Student: What surface does this minibinder cover on its target, the syntaxin N-terminal domain-containing protein of Puccinia striiformis?

Target: MFITRLSVSASFTILSLSMYIGATPMGGSALPPNAQLLQPRSSSAAGTSSAGIISHRMQEAIQTIEKDMWKIDHKLTKIRKLYAVSHLSGSQSSHLNSEIEKIMRLSDQADGRSRRIVDTFPNSTAAATAMKTILKNEQSFGAALAQSKRPVGGDATDLPENLNSASGYLSATNNARKKLIKVAQRGGARPY

Starting binder: MSRRRRERRRELIRELIRVLRESDESYDRLVREYRETGGFDPEHYEAYMKVDREFDRILRALAE

Backbone model:
């Protein structure tokens, strides 16, 4: 099956990257739409939005969270595949540990922007609920990532399982991030 | 595993890490273009897909 079995004969990452357009609800693994590649630069800046005007500051927060979600998913997918098949030297393990640290920094950046959304909409139950879910799952995500860092000379037998756990927590975190983005896009309007 | 086979695997792992860096750079370009314009250059997308296929090819070689 091309969707699931691409890794057997062609490319695992093609399928896992097919939803990387940040507007998709599929956690950012979509392939970018080809028709949108020729879209002109945005002619509707924040001041020309439809019924709900989104400030420049809020638009930057949304875009930063989306970028961070896409980059985290891309990096973690590659790292998981590499650890599944490789016994790395100390210097090669240091590179992958640095990649894990980059994932943690991207997650921290997304948290800062998520807090900006929550602070902007203090009466939104949807924003508060989403942030609570983000914080809960991200605590477990960070722990699983920390346990996935390979000590110099350490045995790597548990690392794929720790990365699998991190991927599960990431999915829950990113689903909540998307809900928070929807609150910001709707200007805090209730999601009933 | 023979000395020659271990040396081949080490070479493949070095190449895989190099291709991983190229994949990250190519992906970051697509993300920047999408954020700036709402789309990205089809040639840059194909470049990313080419590097992505090379990554998976090396993974498959390591699994053998």
């Amino acid at each position: 099956m091309f969707i699931t079995r691409l890794s057997v004969s062609a490319s695992f990452t093609i399928l896992s990257l097919s939803m990387y357009i940040g507007a998709t609800p599929m956690g950012g693994s979509a392939l970018p739409p080809n028709a949108q590649l020729l879209q002109p630069r945005s002619s509707s800046a924040a001041g020309t939005s439809s019924a709900g005007i989104i400030s420049h500051r809020m638009q930057e927060a949304i875009q930063t969270i989306e970028k961070d979600m896409w980059k985290i998913d891309h990096k973690l997918t590659k790292i998981r595949k590499l650890y599944a098949v490789s016994h790395l030297s100390g210097s090669q393990s240091s590179h992958l540990n640095s990649e894990i640290e980059k994932i943690m920094r991207l997650s921290d950046q997304a948290d800062g922007r998520s807090r900006r959304i929550v602070d902007t909409f203090p009466n939104s139950t949807a924003a508060a609920t989403a942030m609570k879910t983000i914080l809960k799952n991200e605590q477990s995500f960070g722990a699983a990532l920390a346990q996935s860092k390979r000590p110099v000379g350490g045995d790597a037998t548990d690392l794929p399982e720790n990365l699998n756990s991190a991927s599960g927590y990431l999915s829950a975190t990113n689903n909540a991030r998307k809900k928070l983005i929807k609150v910001a896009q709707r200007g805090g309007a209730r999601p009933y | 595993m023979s000395r020659r086979r271990r040396e081949r695997r080490r070479e493949l792992i070095r190449e895989l890490i190099r291709v991983l860096r190229e994949s990250d750079e190519s992906y970051d370009r697509l993300v920047r273009e999408y954020r700036e314009t709402g789309g990205f250059d089809p040639e840059h997308y194909e470049a990313y897909m080419k590097v992505d296929r090379e990554f998976d090819r090396i993974l498959r070689a390591l699994a053998e």

Tutor: Its two helices cover a lysine-rich helical face around target Trp70 and His74, extending to a nonpolar patch at Leu82, Val85 and Leu88. The structures and binding effects, however believable, are computed, not measured. Each round changes the parent, the best binder so far.

Student: Would the binder bind better or worse after p.Tyr27Ser?

Tutor: Better, by prediction, so this becomes the parent. In the first helix, serine keeps tyrosine's contacts with target Trp70 and His74 and adds hydrogen bonds to Lys71 and His74, which may explain the gain.

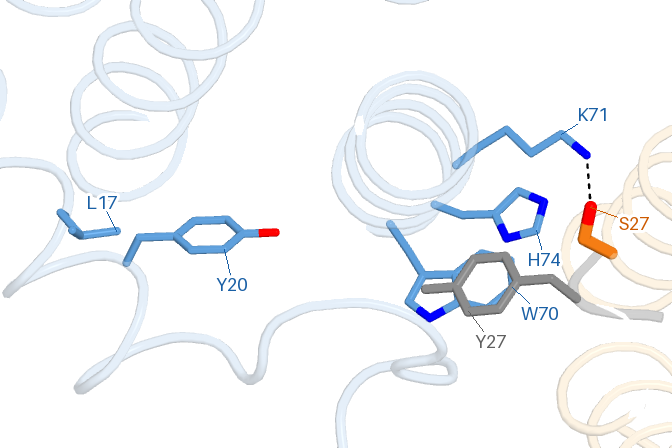
Here is p.Tyr27Ser, old side chain gray and new orange, with target Trp70, Lys71 and His74 in blue. Each close-up shows one of several predicted models, with close polar atoms joined by dashes; the discussion ignores those that don't recur across predictions.

Student: What does p.Phe40Leu mean for binding?

Tutor: Greatly reduced predicted binding. The loop phenylalanine rests against target Leu31 and Ala35; with leucine, the binder docks differently and this residue meets target Val85.

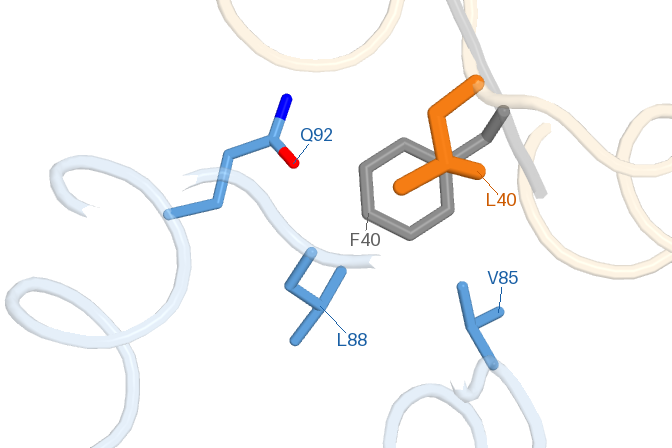
The p.Phe40Leu site appears with target Val85, Leu88 and Gln92.

Student: Does p.Asp24Asn favour or disfavour binding?

Tutor: It favours predicted binding and is kept. This first-helix aspartate pairs with target Lys71 and Lys75 but lies near Glu99. Asparagine trades those salt bridges for hydrogen bonds to target His74 and Glu99, plausibly relieving charge repulsion.

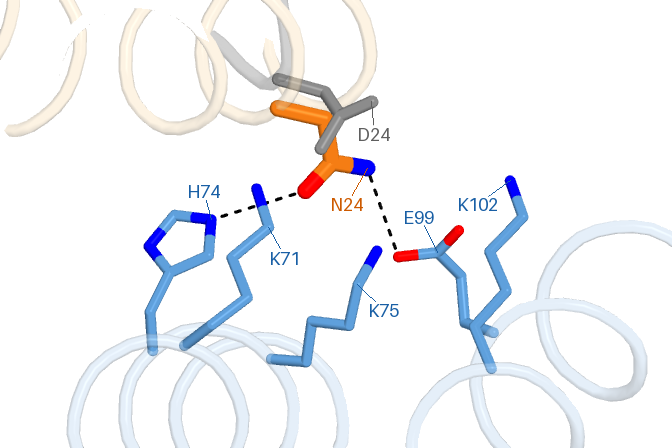
Target Lys71, His74, Lys75 and Glu99 accompany p.Asp24Asn.

Student: Which binds more tightly, p.Tyr34Phe or the parent?

Tutor: The parent, by a wide computed margin. Late in the first helix, tyrosine touches target Gln63 and hydrogen-bonds to Glu66. Phenylalanine lacks the hydroxyl for that bond and settles against target Leu38 and Lys67.

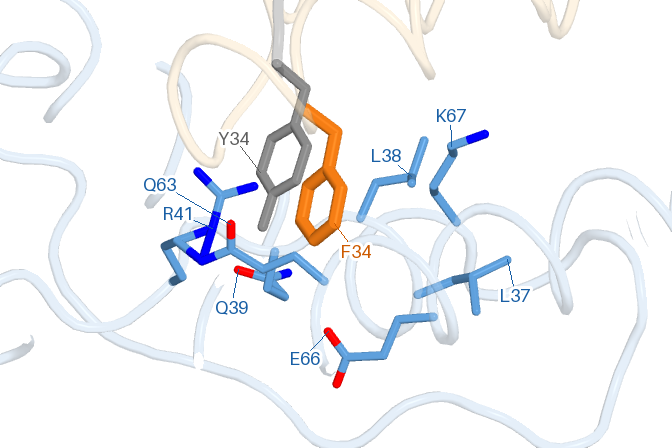
This view shows p.Tyr34Phe with target Leu38, Gln63, Glu66 and Lys67.

Student: Is p.Val31Ile likely to make the binder stickier?

Tutor: No, it is predicted to be far less sticky. This first-helix residue still meets target Lys67 and Trp70 and adds Lys71, but binder Ser27 loses its hydrogen bond to target His74. Perhaps the extra bulk displaces the helix.

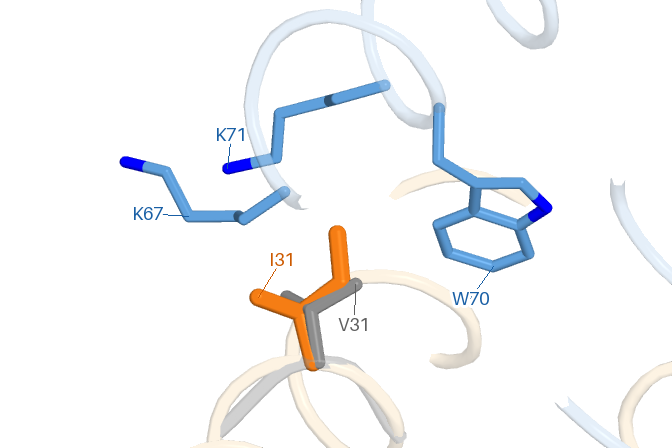
Here p.Val31Ile appears with target Lys67, Trp70 and Lys71.

Student: Would binding be better or worse after p.Tyr48Arg?

Tutor: Much worse, the prediction says. The second-helix tyrosine lies against target Trp70 and His74, hydrogen-bonding to the latter. The arginine variant cannot be placed reliably, so its contacts are unknown.

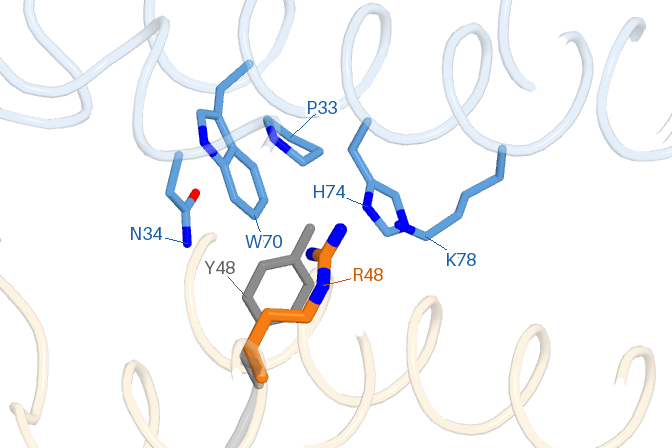
Target Trp70, His74 and Lys78 are drawn with p.Tyr48Arg.

Student: Summarise the effect of p.Arg9Thr with p.Ser23Thr.

Tutor: Reduced binding is expected. In the first helix, position 9 loses a glancing contact with target Ser86, while position 23 still grazes target His74 but leaves Lys78. Neither change can be blamed alone.

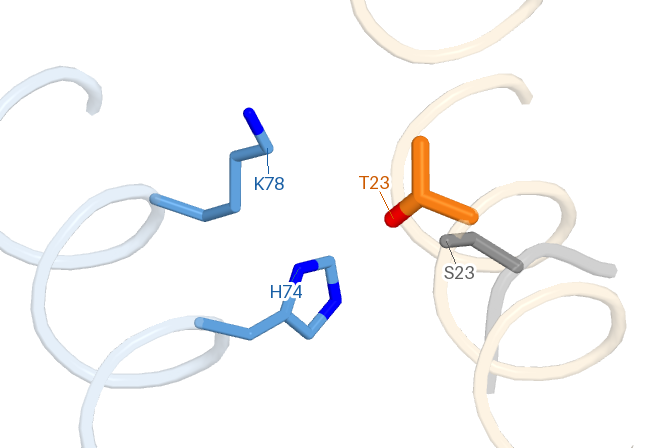
The p.Ser23Thr site appears with target His74 and Lys78.

Student: Comment on whether p.Phe40Tyr favours binding.

Tutor: It makes little predicted difference, so the parent stays. Here phenylalanine only brushes target Ser11. Tyrosine contacts target Ala35 and Leu38 and hydrogen-bonds to the Ala35 backbone, so added contacts need not bring a gain.

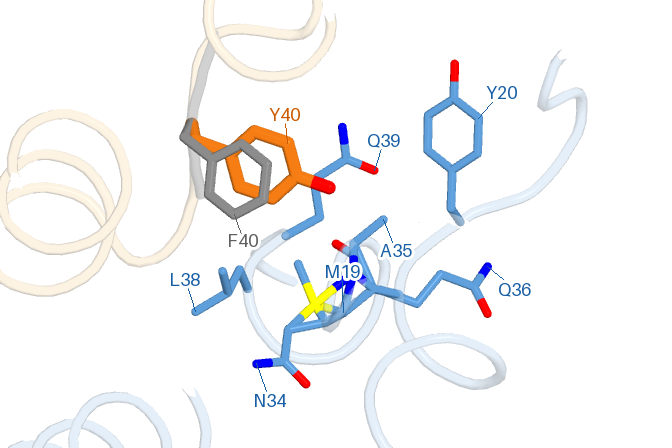
This view shows p.Phe40Tyr with target Ala35 and Leu38.

Student: Compare p.Leu62Asp with the parent: which holds more tightly?

Tutor: The parent, by far, as modelled. Near the second helix's end, leucine sits against target Val85, which aspartate hardly reaches. A charge probably suits this nonpolar patch poorly.

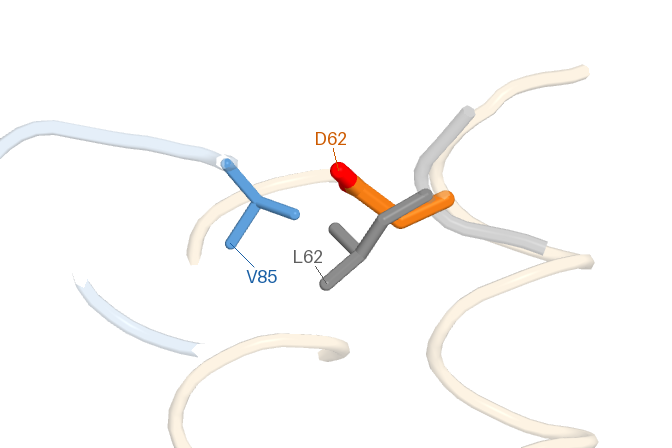
Target Val85 is drawn with p.Leu62Asp.

Student: Would p.Met49Phe make it stickier?

Tutor: No, much less sticky in the prediction. Neither side chain at this second-helix position makes lasting contact with the target. The binder shifts, but contacts do not explain the loss.

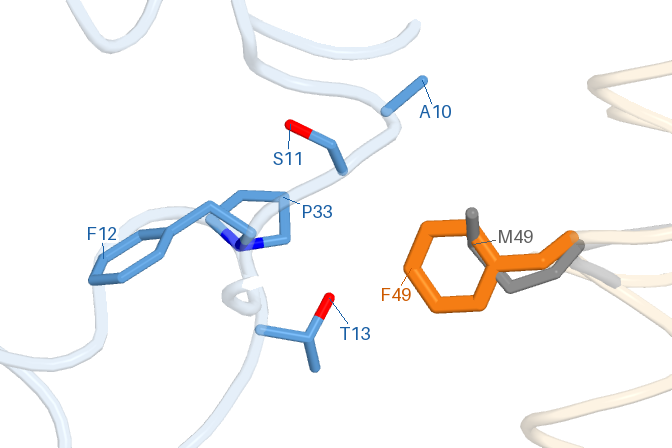
Here p.Met49Phe appears with target Ser11, Phe12 and Pro33.

Student: Better or worse after p.Ile17His with p.Leu30Tyr?

Tutor: Far worse, as computed. In the first helix, Tyr30 meets target Trp70 more fully than leucine, but His17 loses isoleucine's contact with target Gln92. Binder Asn24 and Ser27 also lose hydrogen bonds to target Lys71. The two changes' effects cannot be separated.

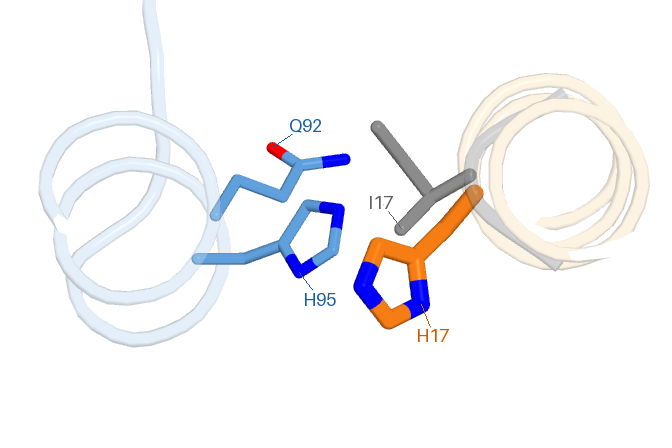
Target Gln92 and His95 accompany p.Ile17His.

Student: What is the consequence of p.Met49Leu with p.Asp56Ser?

Tutor: Sharply reduced predicted binding. In the second helix, serine gives up aspartate's salt bridge to target Lys81, while position 49 still lacks a stable contact. The bridge is a plausible cause, but position 49 has already shown unexplained sensitivity.

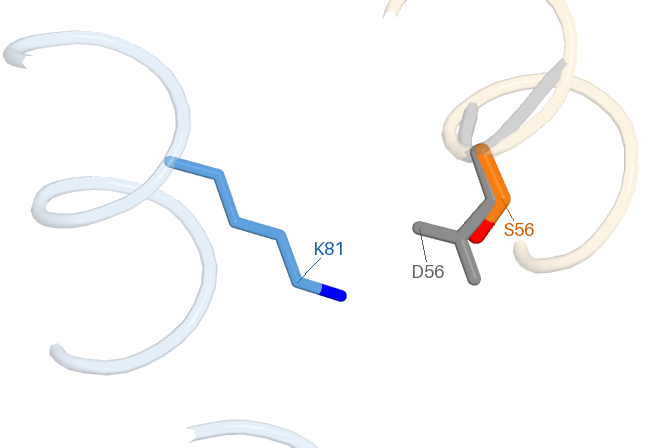
The p.Asp56Ser site appears with target Lys81.

Student: Does p.Arg14Tyr help or hinder binding?

Tutor: It hinders modelled binding. Either first-helix side chain merely skims target Gln92. Binder Asn24 switches a hydrogen bond from target His74 to Lys75, so the cost may be indirect.

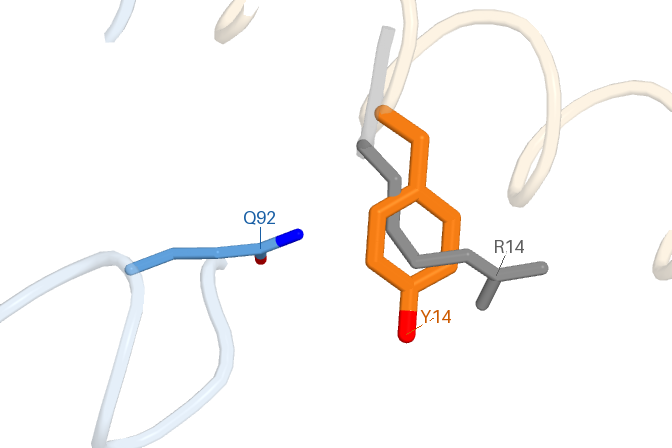
This view shows p.Arg14Tyr with target Gln92.

Student: Which binds more tightly, the parent or p.Ile17Phe with p.Ser27Tyr?

Tutor: The variant is predicted to, and becomes the parent. Where isoleucine meets only target Gln92, Phe17 also reaches target Leu82, Leu88, His95 and Leu96. Restored Tyr27 gives up serine's hydrogen bonds but touches target Pro32 as well as Trp70 and His74. Binder Arg9 gains a hydrogen bond to target Ser86. Filling the leucine-rich patch plausibly helps, though the credit belongs to the pair.

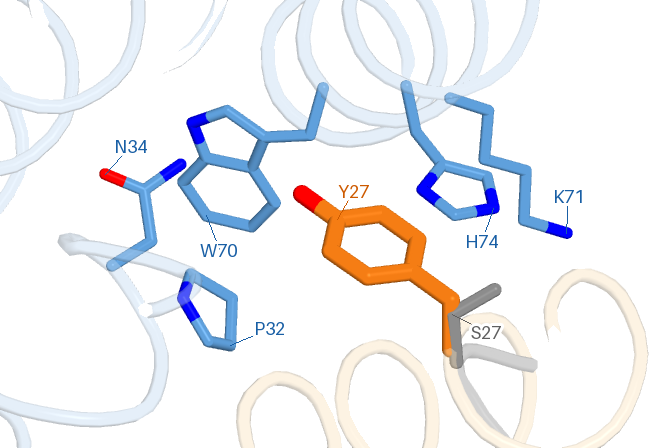
Target Pro32, Trp70 and His74 are drawn with p.Ser27Tyr.

Student: Is p.Phe40Leu likely to make this parent stickier?

Tutor: No, predicted binding is about the same, and the parent stays. The loop residue trades target Ala35 and Gln36 for Leu38. Given its earlier large penalty, this change seems to depend on context.

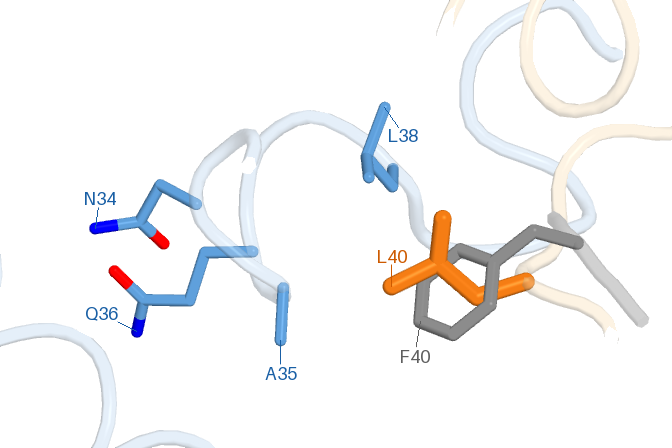
Here p.Phe40Leu appears with target Ala35, Gln36 and Leu38.

Student: Would it bind better or worse after p.Ser26Thr?

Tutor: Neither; similar binding is expected, and the change is dropped. Neither residue at this first-helix position engages the target consistently.

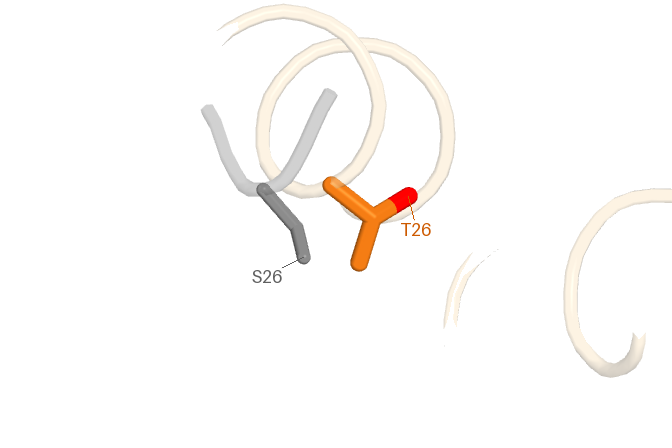
The p.Ser26Thr site has no target residue near enough to draw.

Student: Summarise the effect of p.Asp28Asn with p.Phe55Tyr.

Tutor: Essentially unaltered predicted binding, so neither is kept. First-helix position 28 loses its salt bridge to target Lys71. The second-helix ring stays against target Lys78 and Lys81, leaves Leu82, and gains a hydrogen bond to the Lys78 backbone. The effects may cancel, or both be small.

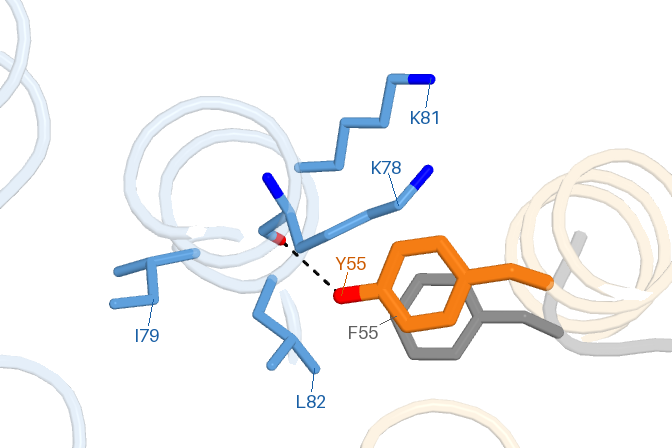
Target Lys78, Lys81 and Leu82 accompany p.Phe55Tyr.

Student: Which design comes out best overall?

Tutor: The one carrying p.Ile17Phe and p.Asp24Asn, with position 27 back to tyrosine. Its interface is confidently modelled, and its predicted binding is far better than the starting binder's.

Its sequence: MSRRRRERRRELIRELFRVLRESNESYDRLVREYRETGGFDPEHYEAYMKVDREFDRILRALAE

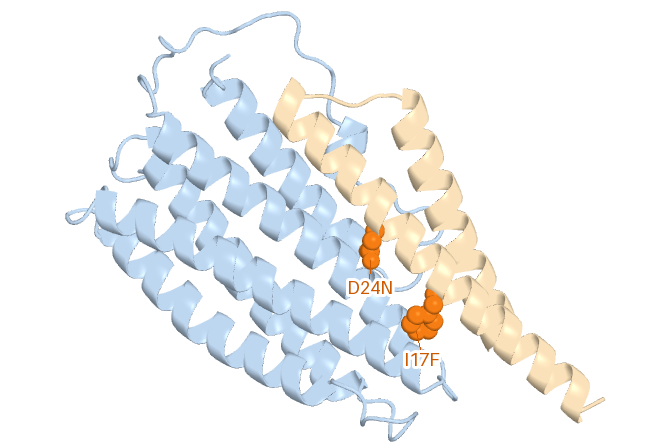
The whole complex shows the target in pale blue and the binder in pale orange, with side chains differing from the start as orange spheres.

Student: So what does this target want from a binder?

Tutor: The predictions favour nonpolar side chains at binder Ile13, Leu16, Phe17, Leu20 and Leu62, covering the patch around target Leu82, Val85 and Leu88. They favour neutral, polar Asn24 beside target Glu99, while acidic binder Asp52 and Asp56 pair with target Lys78 and Lys81, alongside an aromatic ring at binder position 55. Around target Trp70 and His74, they favour compact binder Val31 and tyrosines at 34 and 48; position 27 accepts serine or tyrosine, depending on context.

They argue against aspartate at binder positions 24 and 62, arginine at 48, isoleucine at 31 and removing the hydroxyl at 34. They also urge caution with binder Met49, even though it makes no lasting contact.